How can a small protein cover a greasy patch that is interspersed with charges? That is the problem at this site on an antibiotic biosynthesis monooxygenase family protein, where valine, leucine and proline lie among arginines and acidic residues. Burying nonpolar surface is generally favorable, while taking water away from a charged group has a cost.

The target sequence: MQCIAAKEQTREVATEVTVINKFAISPEAIDAFLAEFRAHRDLLAAQPGFLDGALYRKVDGPGRFTIVNLARWGSVEALRSARDALVRAYAARGEDPSSAYRRLGVEADLATYQALESY

The starting design, a 73-residue minibinder: SLLTIRELKRLTRERARRRGVDAEQFLRIFLFVNLGYLGDPEALDDDEEVNMDREEFERQFERVYELFRKYYR

Predicted complex (target, then binder):
């Protein structure tokens, strides 16, 4: 008898989304990028509907993205509201969320995903 | 039918100009709040589709316009 298979929570989990953000950053810009990203993350992670996140640094491989972040959100609407809150926070400083990344020459590849399955 | 990035950028710029706001600044904010995009709008693949049709664009334009008007004016 094998153990009870993990019962998927298709009910509420079906609305969850994962944002996967991949960044190509020059070596000399990476410390400044991480400082900006952490400030950005802290504001987003404080918003309703944030579930969890993970930040990864590349250790090997031919891919050009050096940093990857995953962030899970309870819904697309929660994600949009959180992004609005970030815009408001940056506006108070006379900036928008992209300002520092433009200065640092950061390239980003981003999409929002829904899980197909866990294994 | 879903909009392409080319159509989205064009519509966003046109509507921002009609409302009298800086079209490039508005476009950067629109792309961030709806798509999470923080890069150069010109680096996007213009032929890529977004999960937004024309009706959804109209709703999101108004929502983002109220945000922009309140905080960037």
């Amino acid at each position: 008898m094998q153990c009870i298979a993990a019962k998927e929570q298709t009910r509420e989990v079906a609305t969850e989304v994962t944002v996967i953000n991949k960044f190509a950053i020059s070596p000399e810009a990476i410390d400044a990028f991480l400082a900006e990203f952490r400030a950005h993350r802290d504001l987003l992670a404080a918003q309703p509907g944030f579930l969890d996140g993970a930040l990864y640094r590349k250790v090997d491989g031919p891919g050009r993205f050096t940093i990857v972040n995953l962030a899970r959100w309870g819904s697309v609407e929660a994600l949009r509201s959180a992004r609005d809150a970030l815009v408001r926070a940056y506006a108070a400083r006379g900036e928008d969320p992209s300002s520092a990344y433009r200065r640092l020459g950061v390239e980003a590849d981003l999409a929002t995903y829904q899980a197909l399955e866990s294994y | 039918s879903l909009l392409t990035i080319r159509e989205l950028k064009r519509l966003t710029r046109e509507r921002a100009r009609r409302r009298g706001v800086d079209a490039e600044q508005f476009l950067r904010i629109f792309l961030f709040v709806n798509l999470g995009y923080l890069g150069d709008p010109e680096a996007l693949d213009d032929d890529e589709e977004v999960n937004m049709d024309r009706e959804e664009f109209e709703r999101q334009f108004e929502r983002v316009y109220e945000l922009f008007r309140k905080y960037y004016r």

Every structure and outcome here is computed, and nothing has been measured. Each round mutates the running best and is compared with it.

Round 1. What does Y71E do to the interaction with the target?

Result: It is predicted to tighten the interaction. In the binder's third helix, Tyr71 rests against target Arg88. Glu71 keeps that contact and also reaches target Ala91, while binder Tyr72 gains contact with target Glu95. A slimmer, acidic side chain plausibly fits better beside the arginine. Y71E is carried forward.

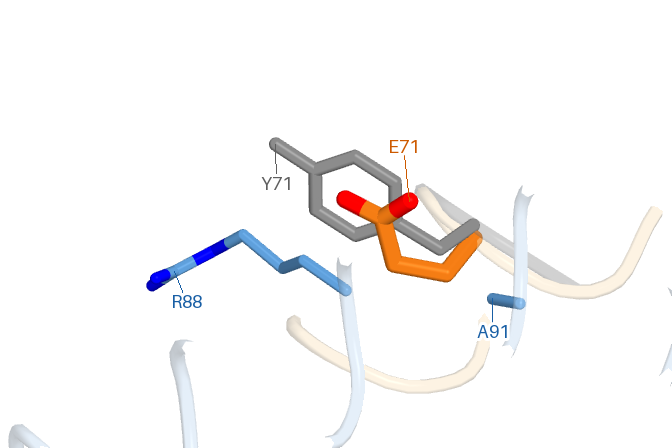
Y71E, with the old side chain in gray, the new one in orange, and target Arg88 and Ala91 in blue. In every panel, a dashed line is a polar contact in that particular model; a bond that most other predictions lack is treated as absent in the text.

Round 2. In which direction does Q25R+I29V+A43D push binding?

Result: Upward, by prediction. In the binder's second helix, Gln25 has no lasting partner, whereas Arg25 hydrogen-bonds to the target's Gly94 backbone, lies against Glu95 and forms a salt bridge with Asp96. Binder Val29 keeps isoleucine's contact with target Val87 but loses Asp96, and loop position 43 makes no steady contact either way. Binder Arg28 gains a hydrogen bond to target Ser98. No single mutation can be credited, and all three join the running best.

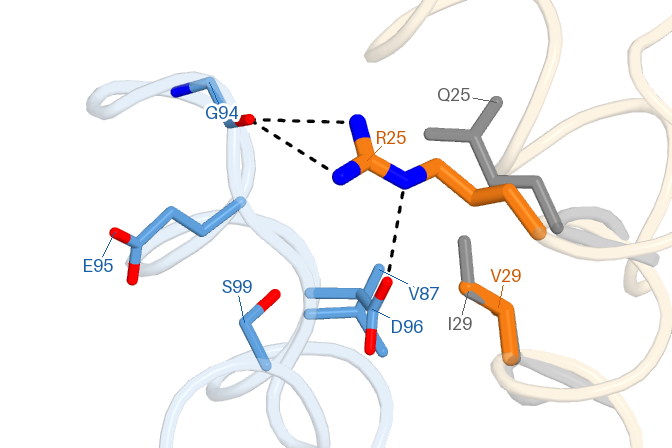
Q25R+I29V near target Val87, Gly94, Glu95 and Asp96.

Round 3. Is R25H expected to be affinity-enhancing or affinity-reducing?

Result: Expected to be neither. Histidine gives up the arginine's links to target Gly94 and Glu95 and only grazes Asp96, which binder Val29 now touches. The arginine's polar network therefore seems less valuable than it looks. The running best keeps Arg25.

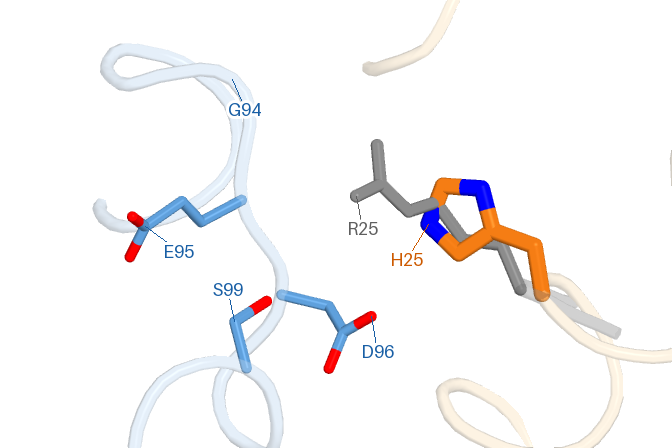
R25H beside target Gly94, Glu95 and Asp96.

Round 4. True or false: relative to the running best, N34D would favor binding.

Result: False; predicted binding is essentially unaffected. Asparagine and aspartate at this second-helix position both merely brush target Arg80 and Arg83, probably too lightly for the new charge to count. N34D is not kept.

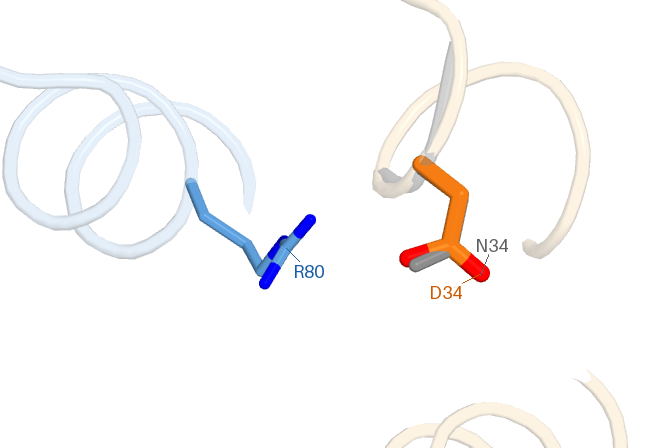
N34D with target Arg80.

Round 5. In short, what is the expected effect of F32L+L67F+E71R?

Result: It is expected to diminish binding greatly. In the running best, Phe32 of the second helix nestles among target His40, Arg83, Leu86, Val87 and Pro97. Binder Leu67 lies against target Asp84, Val87 and Arg88, and binder Glu71 forms a salt bridge with that arginine. The mutant cannot be placed reliably on the target, so its contacts are unknown. A lost ring, added bulk and a reversed charge are all suspects, and the set is dropped.

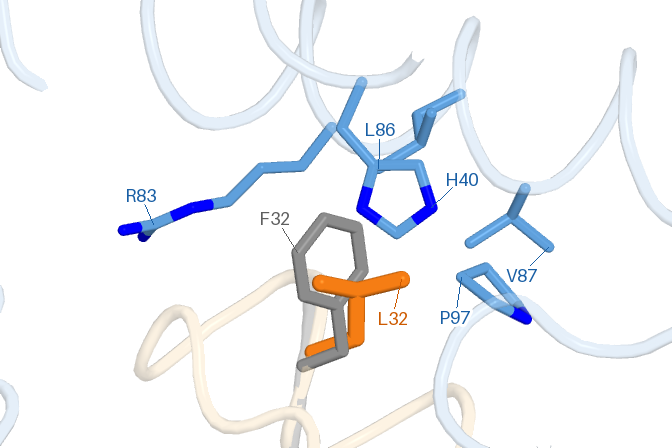
F32L with target His40, Arg83, Leu86, Val87 and Pro97.

Round 6. What happens to binding with F32P?

Result: Predicted binding gets much weaker. Of the phenylalanine's target partners, proline retains only Pro97, and binder Arg25 loses its hold on the target loop. Proline probably leaves the pocket underfilled and may also distort the helix. Phe32 stays.

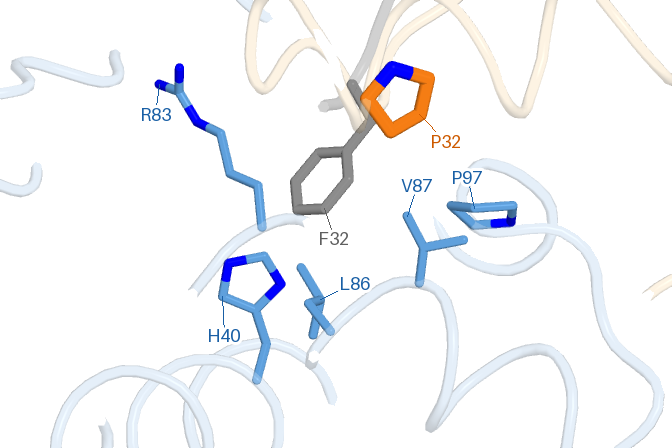
F32P among target His40, Arg83, Leu86, Val87 and Pro97.

Round 7. What does E71Y do to the interaction?

Result: It loosens the modelled interaction. The restored tyrosine still leans on target Arg88, but the salt bridge and the contact with target Ala91 are gone. This agrees with round 1, and Glu71 remains.

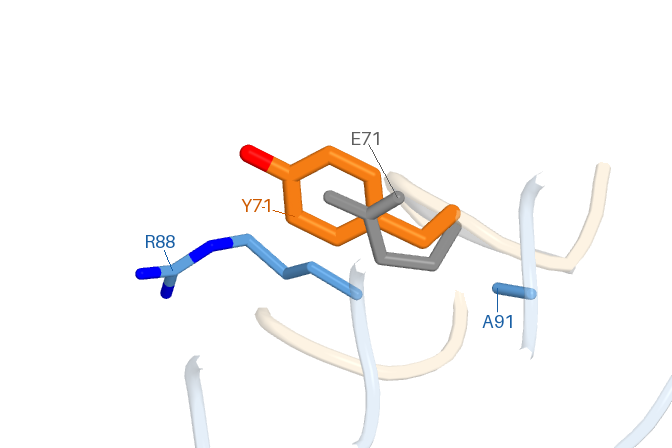
E71Y beside target Arg88 and Ala91.

Round 8. In which direction does L38V+G39I+Q60E push binding?

Result: Nowhere; predicted binding stays about level. In the binder's loop, Val38 keeps leucine's contacts with target Ser98 and Tyr101 but loses His40 and Pro97. Binder Ile39 skims target Arg102, Val106, Ala108 and Leu110, where glycine skims only Val106. In the third helix, Glu60 turns a faint contact with target Arg80 into a salt bridge. Gains and losses may cancel, or each may be small. None of the mutations is kept.

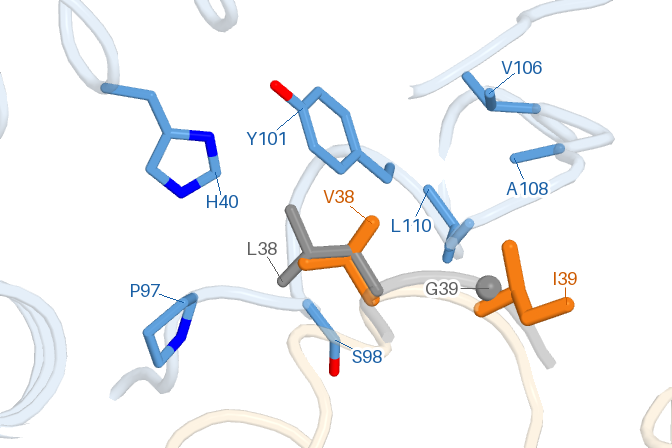
L38V+G39I with target His40, Pro97, Ser98, Tyr101 and Val106.

Round 9. Is V33Q expected to enhance or reduce affinity?

Result: Expected to reduce it. Val33, in the binder's second helix, touches target Arg83. Glutamine adds contact with target Asp84 and Val87, plus hydrogen bonds to Asp84 and the Arg83 backbone, while binder Arg28 and Leu38 both lose target Ser98. The new bonds may not repay that loss and the cost of stripping water from an amide. Val33 stays.

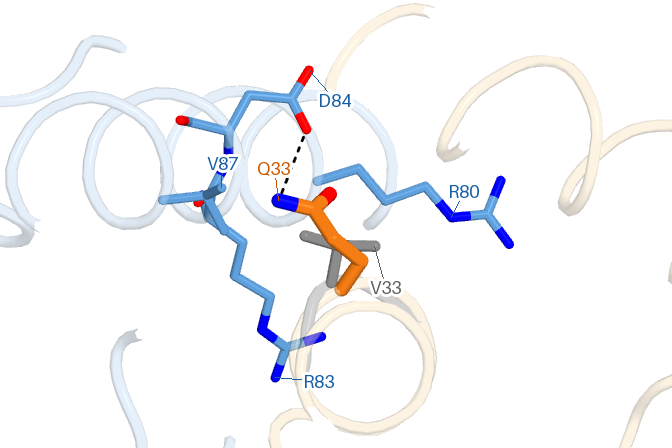
V33Q near target Arg83, Asp84 and Val87.

Round 10. True or false: R25A would favor binding.

Result: False; computed binding is about the same. Alanine has no steady target contact, so the links to target Gly94, Glu95 and Asp96 vanish, as does the hydrogen bond from binder Arg28 to target Ser98. Together with R25H, this suggests that the gain in round 2 does not depend on arginine here. The running best is unchanged.

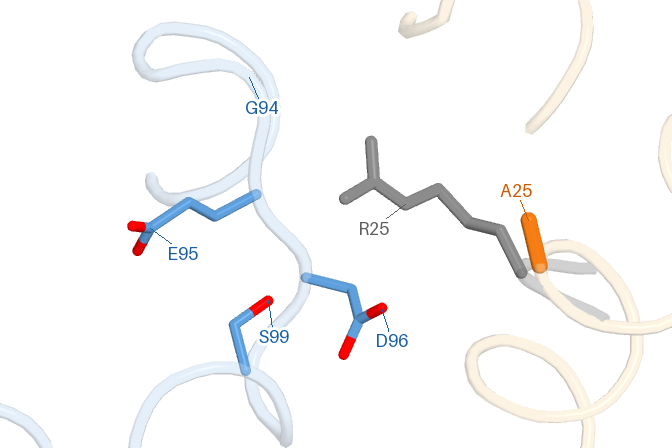
R25A beside target Gly94, Glu95 and Asp96.

Round 11. Briefly, what is the expected effect of G36V?

Result: It is expected to diminish binding sharply. Gly36, in the binder's loop, sits just within reach of target Asn21, Arg83 and Leu110. Valine presses on Leu110, as binder Leu38 now does, and the backbone of binder Val33 gains a hydrogen bond to target Arg83. These added contacts do not explain the drop; the loop may need glycine's small size or backbone freedom. Gly36 is retained.

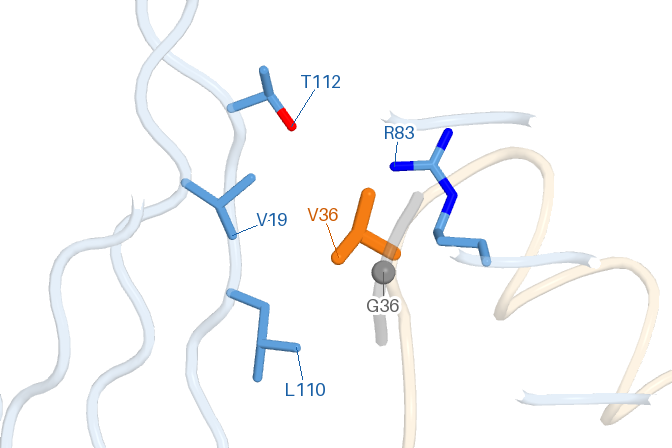
G36V with target Val19, Arg83, Leu110 and Thr112.

Round 12. What happens to binding if we go with G36Y?

Result: Modelled binding gets far weaker. Tyrosine reaches well beyond glycine, contacting target Val19, Leu44, Arg83 and Leu110 and hydrogen-bonding to His40, while binder Leu38 loses target Ser98. Two quite different side chains now fare poorly despite added contact, strengthening the inference that glycine itself matters. G36Y is dropped.

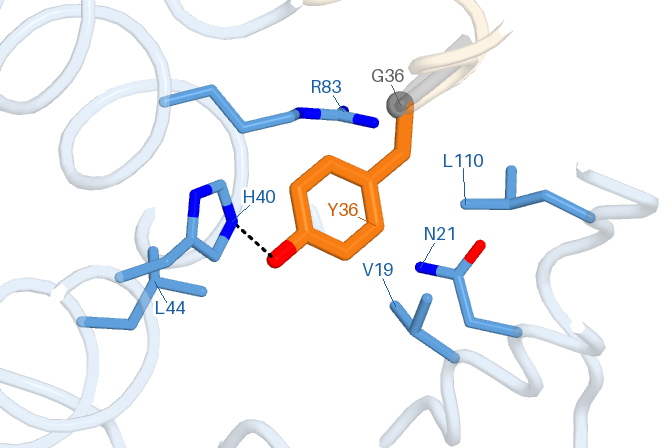
G36Y among target Val19, His40, Leu44, Arg83 and Leu110.

Round 13. What does L35F do to the interaction?

Result: Nothing notable; the predicted interaction holds. At the end of the binder's second helix, both leucine and phenylalanine make only glancing contact with target Arg83 and Leu110, so the ring apparently finds little more to cover. Leu35 stays.

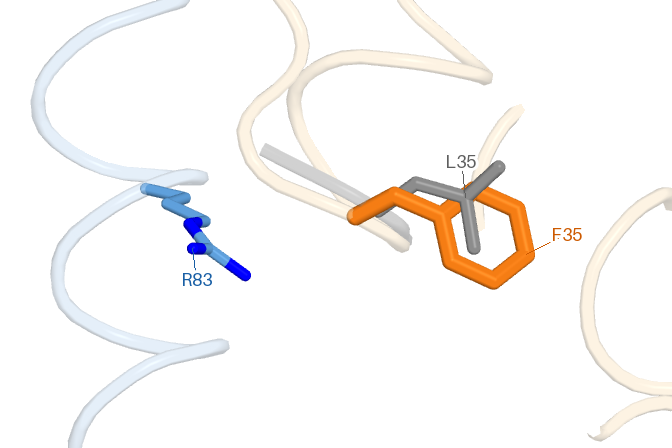
L35F with target Arg83.

Round 14. In which direction does L67K push binding?

Result: Steeply downward, by prediction. Leucine in the binder's third helix spans target Asp84, Val87 and Arg88. Lysine forms a salt bridge with Asp84 but leaves Val87 and brings positive charge close to Arg88. Farther off, binder Arg25 loses target Glu95 and Asp96. Lost nonpolar contact and repulsion plausibly outweigh the new ion pair. Leu67 is retained.

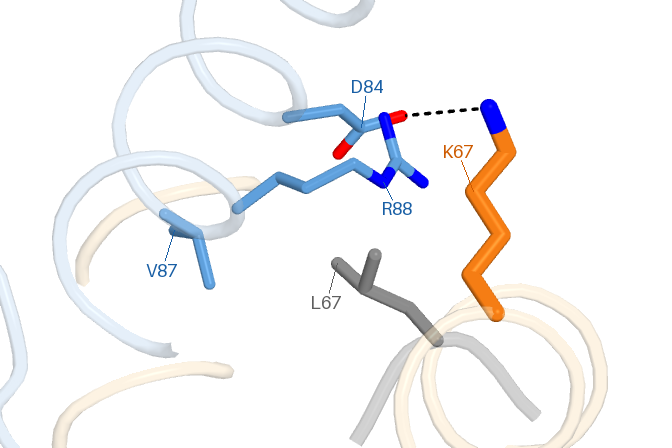
L67K beside target Asp84, Val87 and Arg88.

Round 15. Is R25H+F32W+V33Y expected to be affinity-enhancing or affinity-reducing?

Result: Expected to be strongly reducing. Binder His25 replaces the arginine's network with a hydrogen bond to target Asp96. Binder Trp32 keeps target Arg83, Leu86 and Pro97 but loses His40 and Val87, while binder Tyr33 keeps target Arg83 and adds a hydrogen bond to Asp84. Because R25H alone is neutral, suspicion falls on the enlarged side chains at 32 and 33, though their effects cannot be separated. The set is discarded.

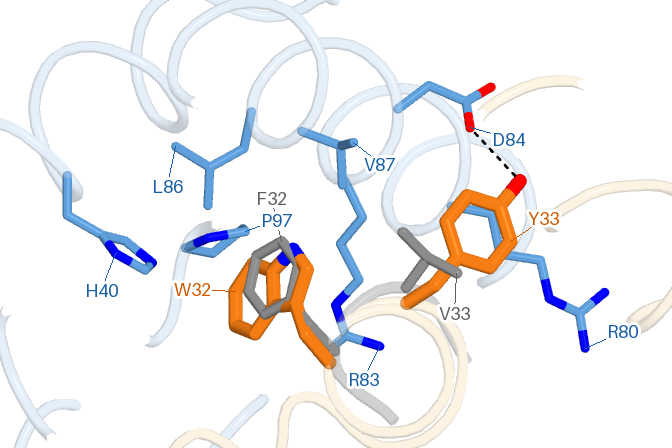
F32W+V33Y with target His40, Arg83, Asp84, Leu86, Val87 and Pro97.

Round 16. True or false: E71K would favor binding.

Result: False; it is predicted to disfavor binding. Lysine still lies against target Arg88 and Ala91, but the salt bridge disappears, and a positive charge is probably unwelcome beside the arginine. Glu71 stays.

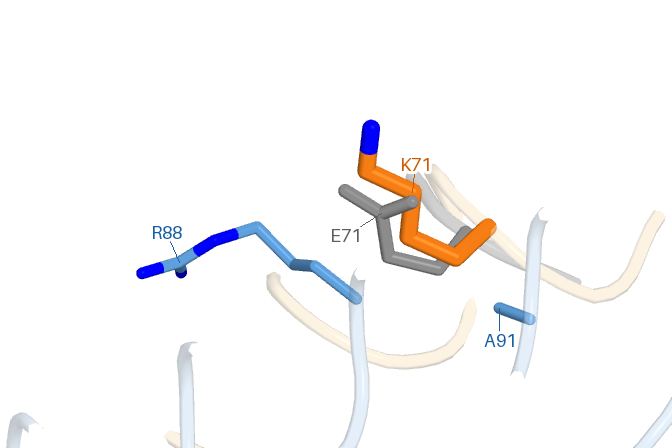
E71K near target Arg88 and Ala91.

Round 17. What is the expected effect of E71L?

Result: It is expected to have no real effect. Leucine forfeits the salt bridge, yet keeps contact with target Arg88 and Ala91 and adds Val87. Negative charge thus appears optional here, perhaps because nonpolar contact can compensate. The running best keeps Glu71.

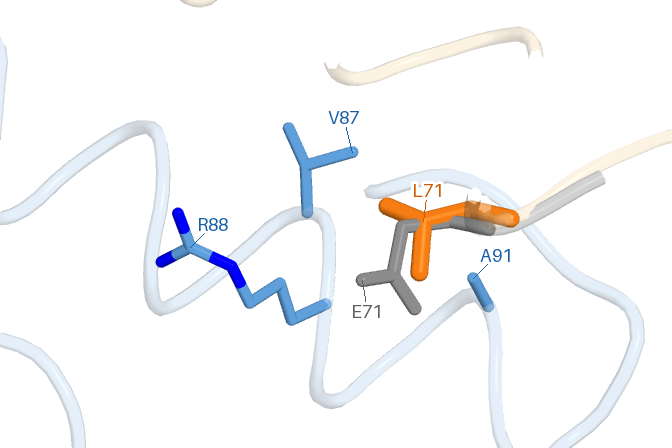
E71L with target Val87, Arg88 and Ala91.

Round 18. What happens to binding with L35H?

Result: Very little; predicted binding is roughly unchanged. Like leucine and phenylalanine, histidine hardly reaches target Arg83 and Leu110, which suggests a tolerant position at the rim of the interface. L35H is not kept.

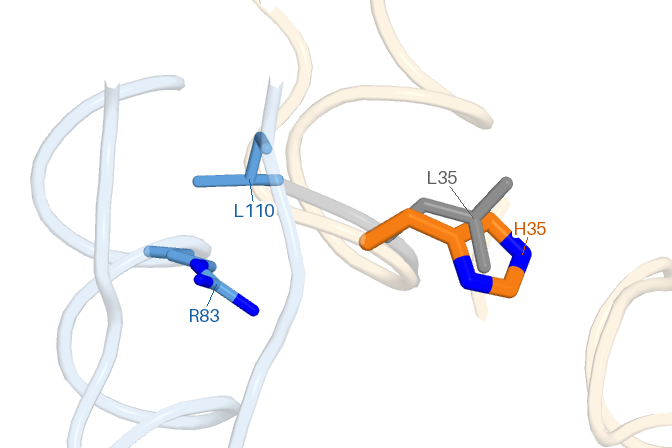
L35H near target Arg83 and Leu110.

The best design overall is the one from round 2, carrying Q25R+I29V+A43D+Y71E. It is predicted to bind far better than the starting design, and its interface is modelled with confidence.

Its sequence: SLLTIRELKRLTRERARRRGVDAERFLRVFLFVNLGYLGDPEDLDDDEEVNMDREEFERQFERVYELFRKEYR

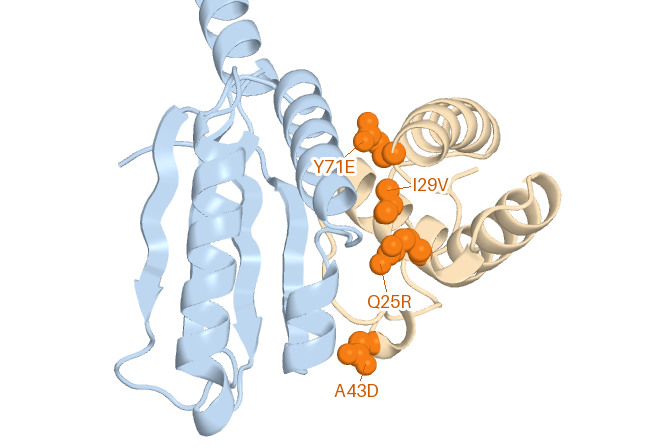
The whole final complex, with the target in pale blue, the binder in pale orange and the side chains of Q25R+I29V+A43D+Y71E as orange spheres.

What does this target want from a binder? The predictions favor a nonpolar core over target Val87 and Pro97. The binder supplies it with phenylalanine at 32 and leucine at 67, supported by Val29, a compact Val33, Leu38 and Tyr72. They also favor glycine at loop position 36, and glutamate or leucine at 71, facing target Arg88. Binder Arg28 and Arg63 form salt bridges with target Asp96 and Asp84, respectively, though no round tests their worth. Binder positions 25, 34 and 35 tolerate the single substitutions tried.

The predictions argue against proline at binder position 32, glutamine at 33, enlarging 32 and 33 together, valine or tyrosine at 36, lysine at 67, and lysine or tyrosine at 71. In these models, an extra hydrogen bond or salt bridge does not appear to make up for disturbing the nonpolar core or the glycine beside it.